Substitutions in a minibinder against a staphylococcal protein

The target was the organic hydroperoxide resistance protein-like protein of Staphylococcus aureus.

Target sequence: MAIHYETKATNVGGRKGHVYTDDRALDIDIVSPAQADGKATNPEQLFAAGYASCFNGAFDLILKQNKVRDAHPEVTLTVRLEDDSDSESPKLSVSIDATIKNVISQEEAEKYLQMAHEFCPYSKATQGNINVDLNVNVVD

Starting binder sequence: GLGELFDELVRKAEELFEEAQDDESEAKREFEDQLDELRRALDEGDKDDIAYAIMMAQFKLADVMDVYTDFGEQLDEMMDLLLEMERELRAQ

A model of the two together, with the target as the first chain:
Amino acid sequence: MAIHYETKATNVGGRKGHVYTDDRALDIDIVSPAQADGKATNPEQLFAAGYASCFNGAFDLILKQNKVRDAHPEVTLTVRLEDDSDSESPKLSVSIDATIKNVISQEEAEKYLQMAHEFCPYSKATQGNINVDLNVNVVD
Amino acid sequence: GLGELFDELVRKAEELFEEAQDDESEAKREFEDQLDELRRALDEGDKDDIAYAIMMAQFKLADVMDVYTDFGEQLDEMMDLLLEMERELRAQ
């Protein structure tokens, strides 16, 4: 089993603390959303940012594999903390909303979005575990 | 008017041609580096390493495609400026 990439992030202080990667590419305070002033983040934002980046990379690749080069995909992740009926701790749910330029049909866009979902490592990590809604809009 | 459109065209052309050369060189180098990794994986024969190297080569090629697509789009914008200048001239 080959490991192609490994990275580490360290948190001190939990949900009111600080998180950094070994190379300091991420180096940011963690605060509750109620106390945020635009310079800190929280675990849900970090999950959304990582997932959006990974998903859009997969979506862009799928589009290009299928000869769609000028779609300019944009992906927005909505991440929610919600009650888990099976546990005392909450769980996540996700909506993925993509937009692309009007260079393919809505039906083709939906097909490629589903393929991106099957390819994306974040999607694989959450499969069978949390609800993920997929939406794409073809825009002018 | 015509003078303002021409100034915008010249500015855009100067920015585009300088930027495109740097972007193309970087994307090409990164793709070539990834092809070297793929060659090494093929020589080693590990199926998982080969699959990963192919995937990474696809991502790097996608970056190259972006450079040419962005260049083409900016050339389209320059053509639009020339068409606008033509329309402005005909309105005089």

All structures and binding changes described here were computed predictions, not experimental observations.

The first mutant changed D to N at position 49 and Y to F at position 52, in helix 3 of the starting binder, which had no reliable placement on the target. The pair was predicted to improve binding greatly and became the running best. F52 rested against target H4, while N49 grazed target A2 and H4. Removing a charge or a hydroxyl may have eased this approach, but the two effects were not separated.

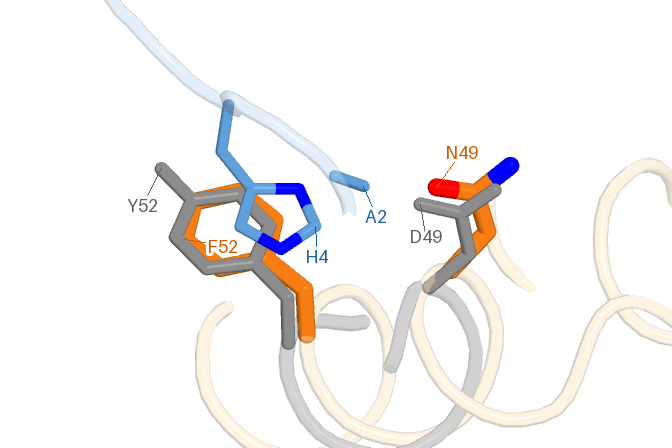
D to N at position 49 and Y to F at position 52, with old side chains gray, new ones orange and target A2 and H4 blue. Throughout, dashed lines are the polar contacts of just the one model drawn; the description keeps to bonds found in a majority of the models.

The second mutant changed F to H at position 52, beside target H4, and D to W at position 76 in helix 4, where the aspartate touched target K67 and formed a salt bridge with R69. It scored far below the running best. No dependable complex emerged, perhaps because a charge pair was lost, a nonpolar ring became polar, or both.

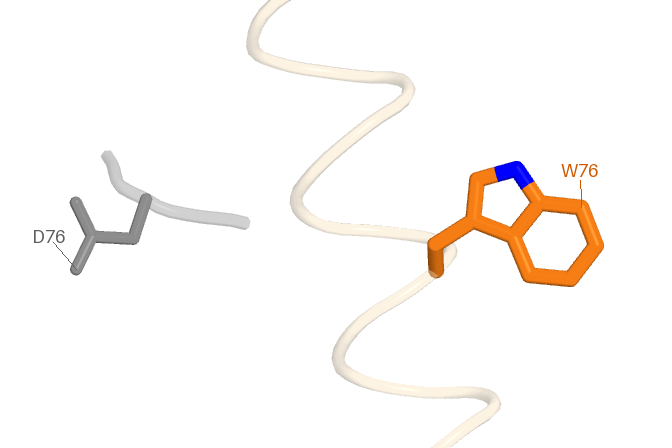
D to W at position 76, with the old binder overlaid on the new pose.

Next came Q to A at position 58 and L to Q at position 83. Binder Q58 had touched target L61 and hydrogen-bonded to target Q65, which L83 also contacted. The pair was predicted to be harmless but offered no gain and was not kept. A58 still met L61, Q83 met Q65, and binder M79 gained a contact with L61, so the hydrogen bond seemed dispensable or compensated.

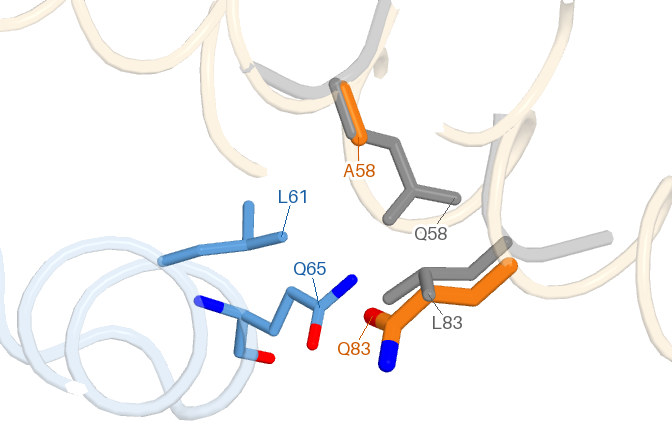
Q to A at position 58 and L to Q at position 83, with target L61 and Q65.

The fourth mutant combined D to E at position 76, the partner of target R69, with M to T at position 79, which lay against target Q65. It was far inferior by the score and could not be placed with confidence. Keeping the charge was not enough: the longer acid may have fitted poorly, or the short, branched threonine may have weakened the packing or the helix.

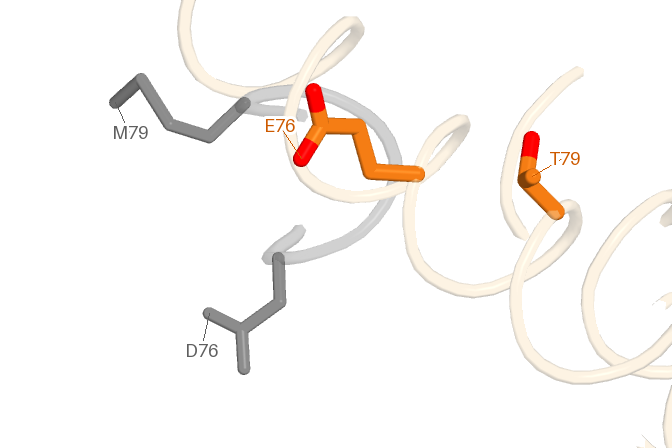
D to E at position 76 and M to T at position 79, with the old binder superimposed on the new pose.

A single substitution, M to I at position 65, altered a helix 3 residue lying against target K64 and R69. It was predicted to impair binding severely, leaving the new contacts uncertain. Flexible methionine probably followed the long side chains of these basic residues in a way that branched isoleucine could not.

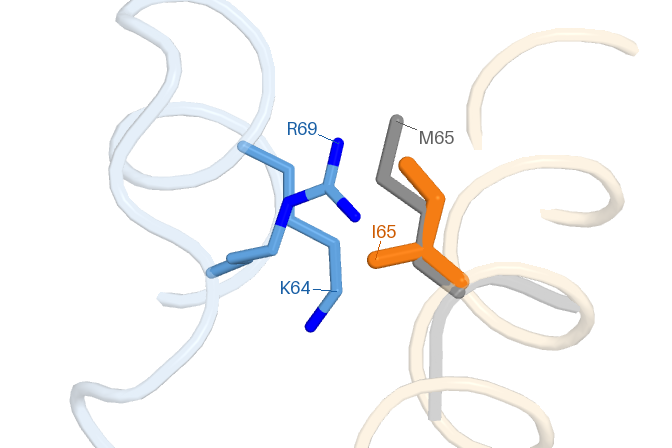
M to I at position 65, with target K64 and R69.

The sixth mutant changed A to N at position 62, where alanine sat against target K64 and shared a backbone hydrogen bond with it. This scored far below the running best, with no trustworthy binding mode. Such a close approach probably left little room for a larger, polar side chain.

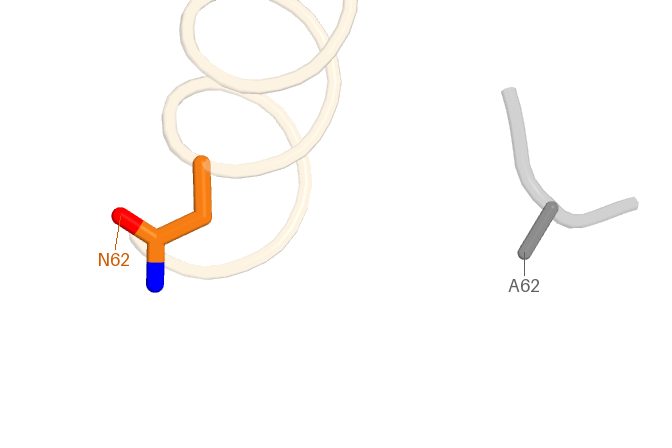
A to N at position 62, with the old binder laid over the new pose.

D to Q at position 66 was then paired with D to S at position 80. Binder D66 had formed a salt bridge with target K64, despite lying near target D60, and binder D80 had formed one with target K67. The pair was predicted to be very harmful, and the complex became uncertain. Losing the bridges apparently outweighed any relief of repulsion from D60, although neither acid was tested alone.

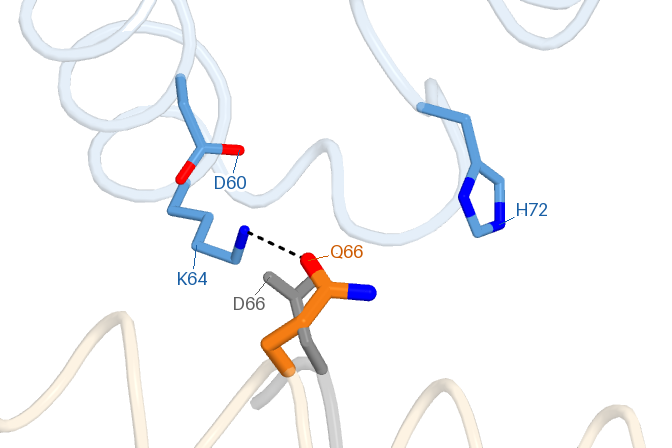
D to Q at position 66, with target D60, K64 and H72.

The eighth mutant joined A to G at position 51, which had no consistent target contact, to M to I at position 65, beside target K64 and R69. It was far inferior by the score and lacked a reliable placement. The isoleucine had produced this result alone, so any added cost of a helix-loosening glycine could not be judged.

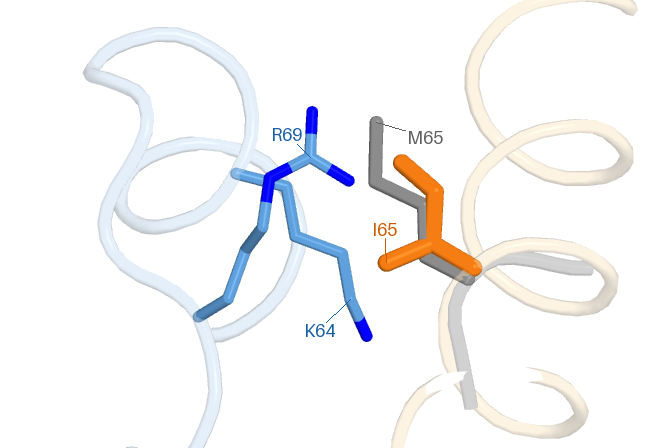
M to I at position 65, shown beside target K64 and R69.

In helix 4, E to W at position 73 accompanied L to S at position 83. The glutamate had only brushed target R69, while the leucine leaned on target Q65. The mutant was predicted to impair binding greatly, and its contacts could not be assigned. The bulky tryptophan may have been responsible, or serine may have been too short for the packing that both leucine and glutamine had supplied.

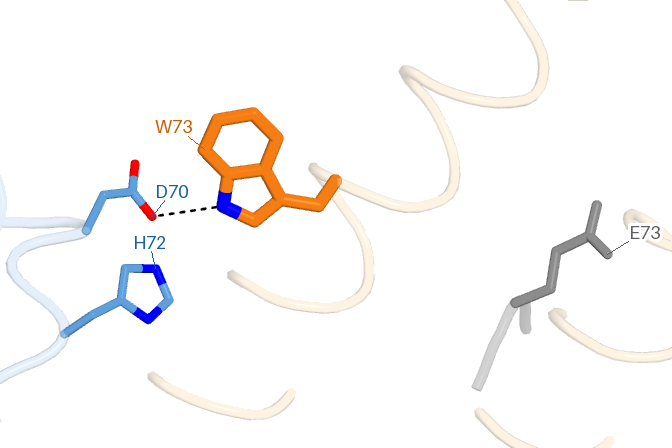
E to W at position 73, with target D70 and H72 and the old binder overlaid on the new pose.

The tenth mutant changed F to Y at position 52, against target H4, and M to L at position 55, against target F119. It scored far below the running best. Both residues kept their partners, but the binder shifted, with its T69 reaching target D70 and its E73 reaching target H72. Binder Q58, F59 and M65 lost contact with target L61, F119 and R69, respectively. One plausible cause was the restored hydroxyl, also present in the starting design, although this pair alone could not establish that.

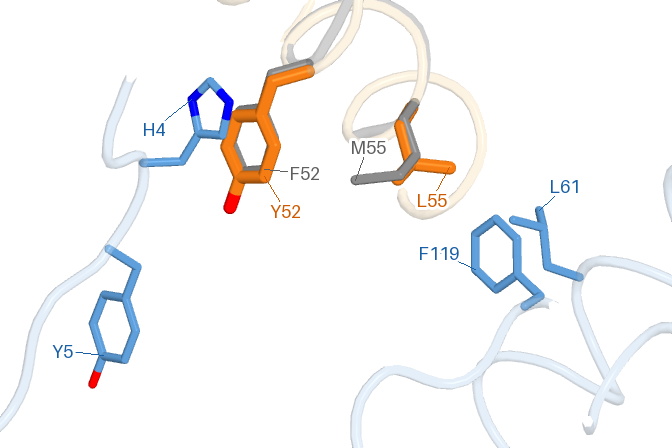
F to Y at position 52 and M to L at position 55, with target H4, Y5, L61 and F119.

F to L at position 59 replaced a binder ring that spanned target L61 and F119. The substitution was predicted to be harmful. Leucine held only L61, and binder M65 lost target R69, although binder D48 gained target A2. The ring's reach was probably needed to cover both hydrophobic residues.

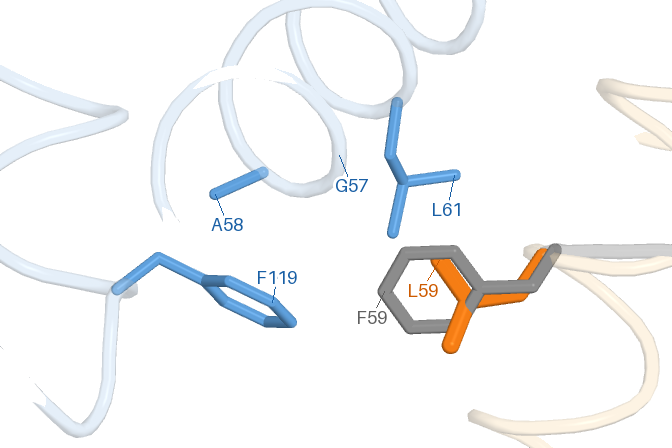
F to L at position 59, with target G57, A58, L61 and F119.

The twelfth mutant repeated F to L at position 59, over target L61 and F119, and added M to G at position 79, beside target Q65. It scored far below the running best and gave no dependable complex. As the drop exceeded that for leucine alone, glycine probably added harm by removing packing or loosening helix 4.

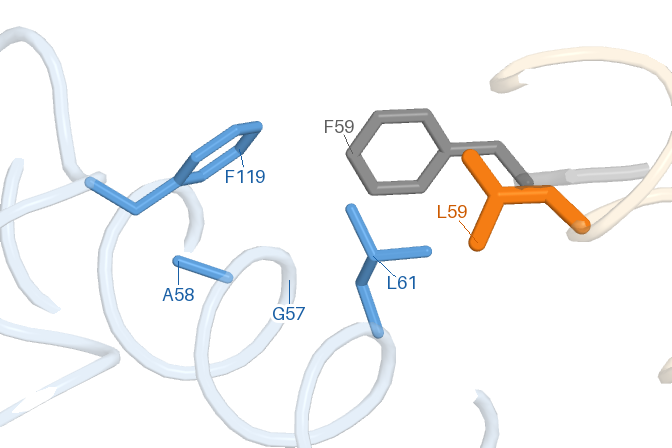
F to L at position 59, shown among target G57, A58, L61 and F119.

M to L at position 55, the contact with target F119, was then tried alone. It was predicted to improve binding slightly and became the running best. Leucine kept the same contact, perhaps presenting a less flexible hydrophobic surface to the ring. This implicated the tyrosine, alone or in combination, in the tenth mutant's decline.

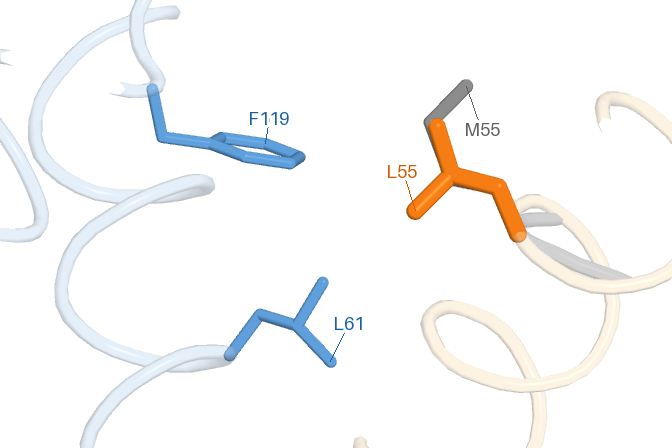
M to L at position 55, with target L61 and F119.

The fourteenth mutant changed D to E at position 23, in a loop, and K to R at position 28, in helix 2; neither residue had consistently touched the target. It was far inferior by the score. The new residues also made no lasting contact, yet binder T69 and E73 approached target D70, bringing two acids close, and E73 hydrogen-bonded to target H72. Binder Q58 lost target L61, F59 lost target F119, and A62 lost its hydrogen bond to target K64. The contacts did not explain how such conservative substitutions caused these changes.

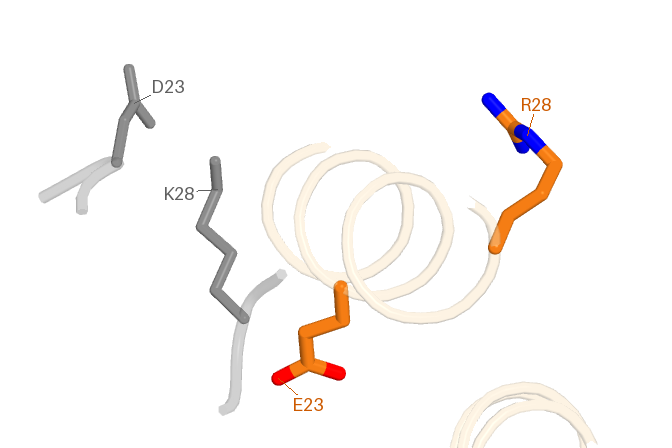
D to E at position 23 and K to R at position 28, with the old binder superimposed on the new pose.

E to P at position 24, in the loop, and M to Q at position 78, in helix 4, likewise replaced residues without stable target contacts. The pair was predicted to be slightly helpful and was carried forward as the running best. Neither new residue engaged the target, so contacts offered no explanation, though proline may have stiffened the loop.

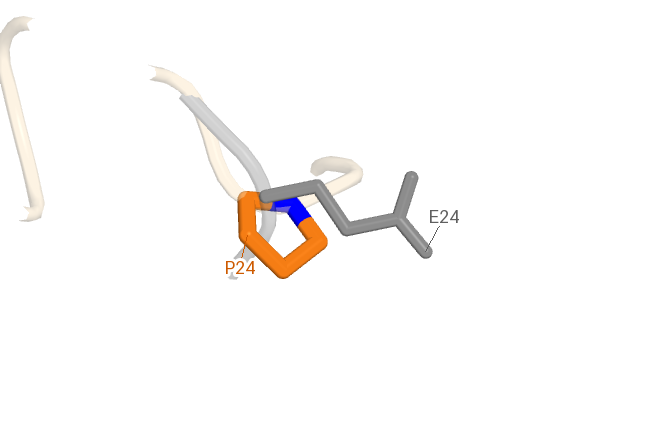
E to P at position 24 of the binder.

G to Q at position 72 added a side chain where helix 4 made a backbone hydrogen bond to target R69. The mutant scored far below the running best and could not be placed reliably. Glycine had probably allowed a close approach that glutamine obstructed.

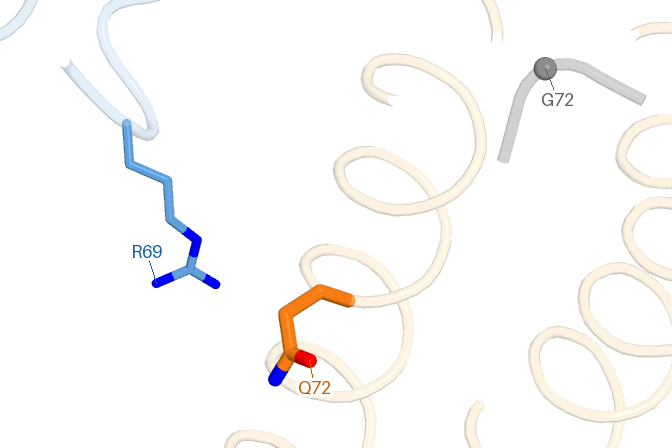
G to Q at position 72, with target R69 and the old binder overlaid on the new pose.

The best design overall was the fifteenth mutant, carrying P24, N49, F52, L55 and Q78. It scored far above the starting design and had a confidently predicted interface.

Final binder sequence: GLGELFDELVRKAEELFEEAQDDPSEAKREFEDQLDELRRALDEGDKDNIAFAILMAQFKLADVMDVYTDFGEQLDEQMDLLLEMERELRAQ

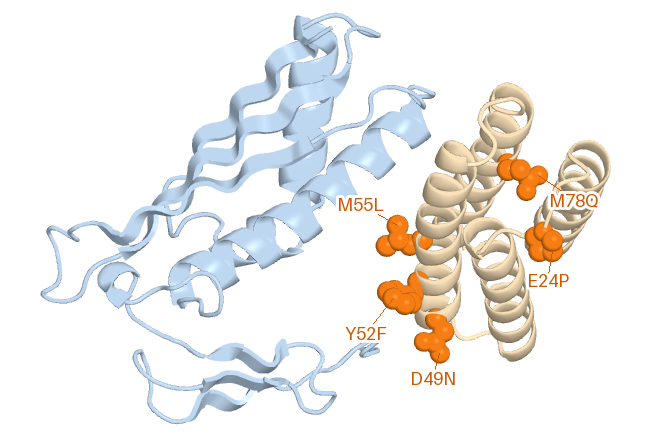
The whole final complex, with the target pale blue, the binder pale orange and side chains that differ from the start as orange spheres.

The predictions favored a binder that met this target with helices 3 and 4. On the hydrophobic side, they preferred phenylalanine at position 52 against target H4, leucine slightly over methionine at 55 against target F119, and phenylalanine at 59 across target L61 and F119. Binder Q58, M79 and L83 surrounded target Q65, with alanine at 58 and glutamine at 83 tolerated together. The target's basic K64, K67 and R69 were matched by binder aspartates at 66, 80 and 76, respectively, supported by flexible methionine at 65 and by small residues, alanine at 62 and glycine at 72, at the backbone hydrogen bonds.

The predictions disfavored larger side chains at 62 and 72, isoleucine at 65 and leucine at 59. On the less direct evidence of paired substitutions, they also argued against polar rings at 52, replacing the three aspartates, shortening residue 79, and combining tryptophan at 73 with serine at 83. Even conservative substitutions away from the interface could not be assumed harmless.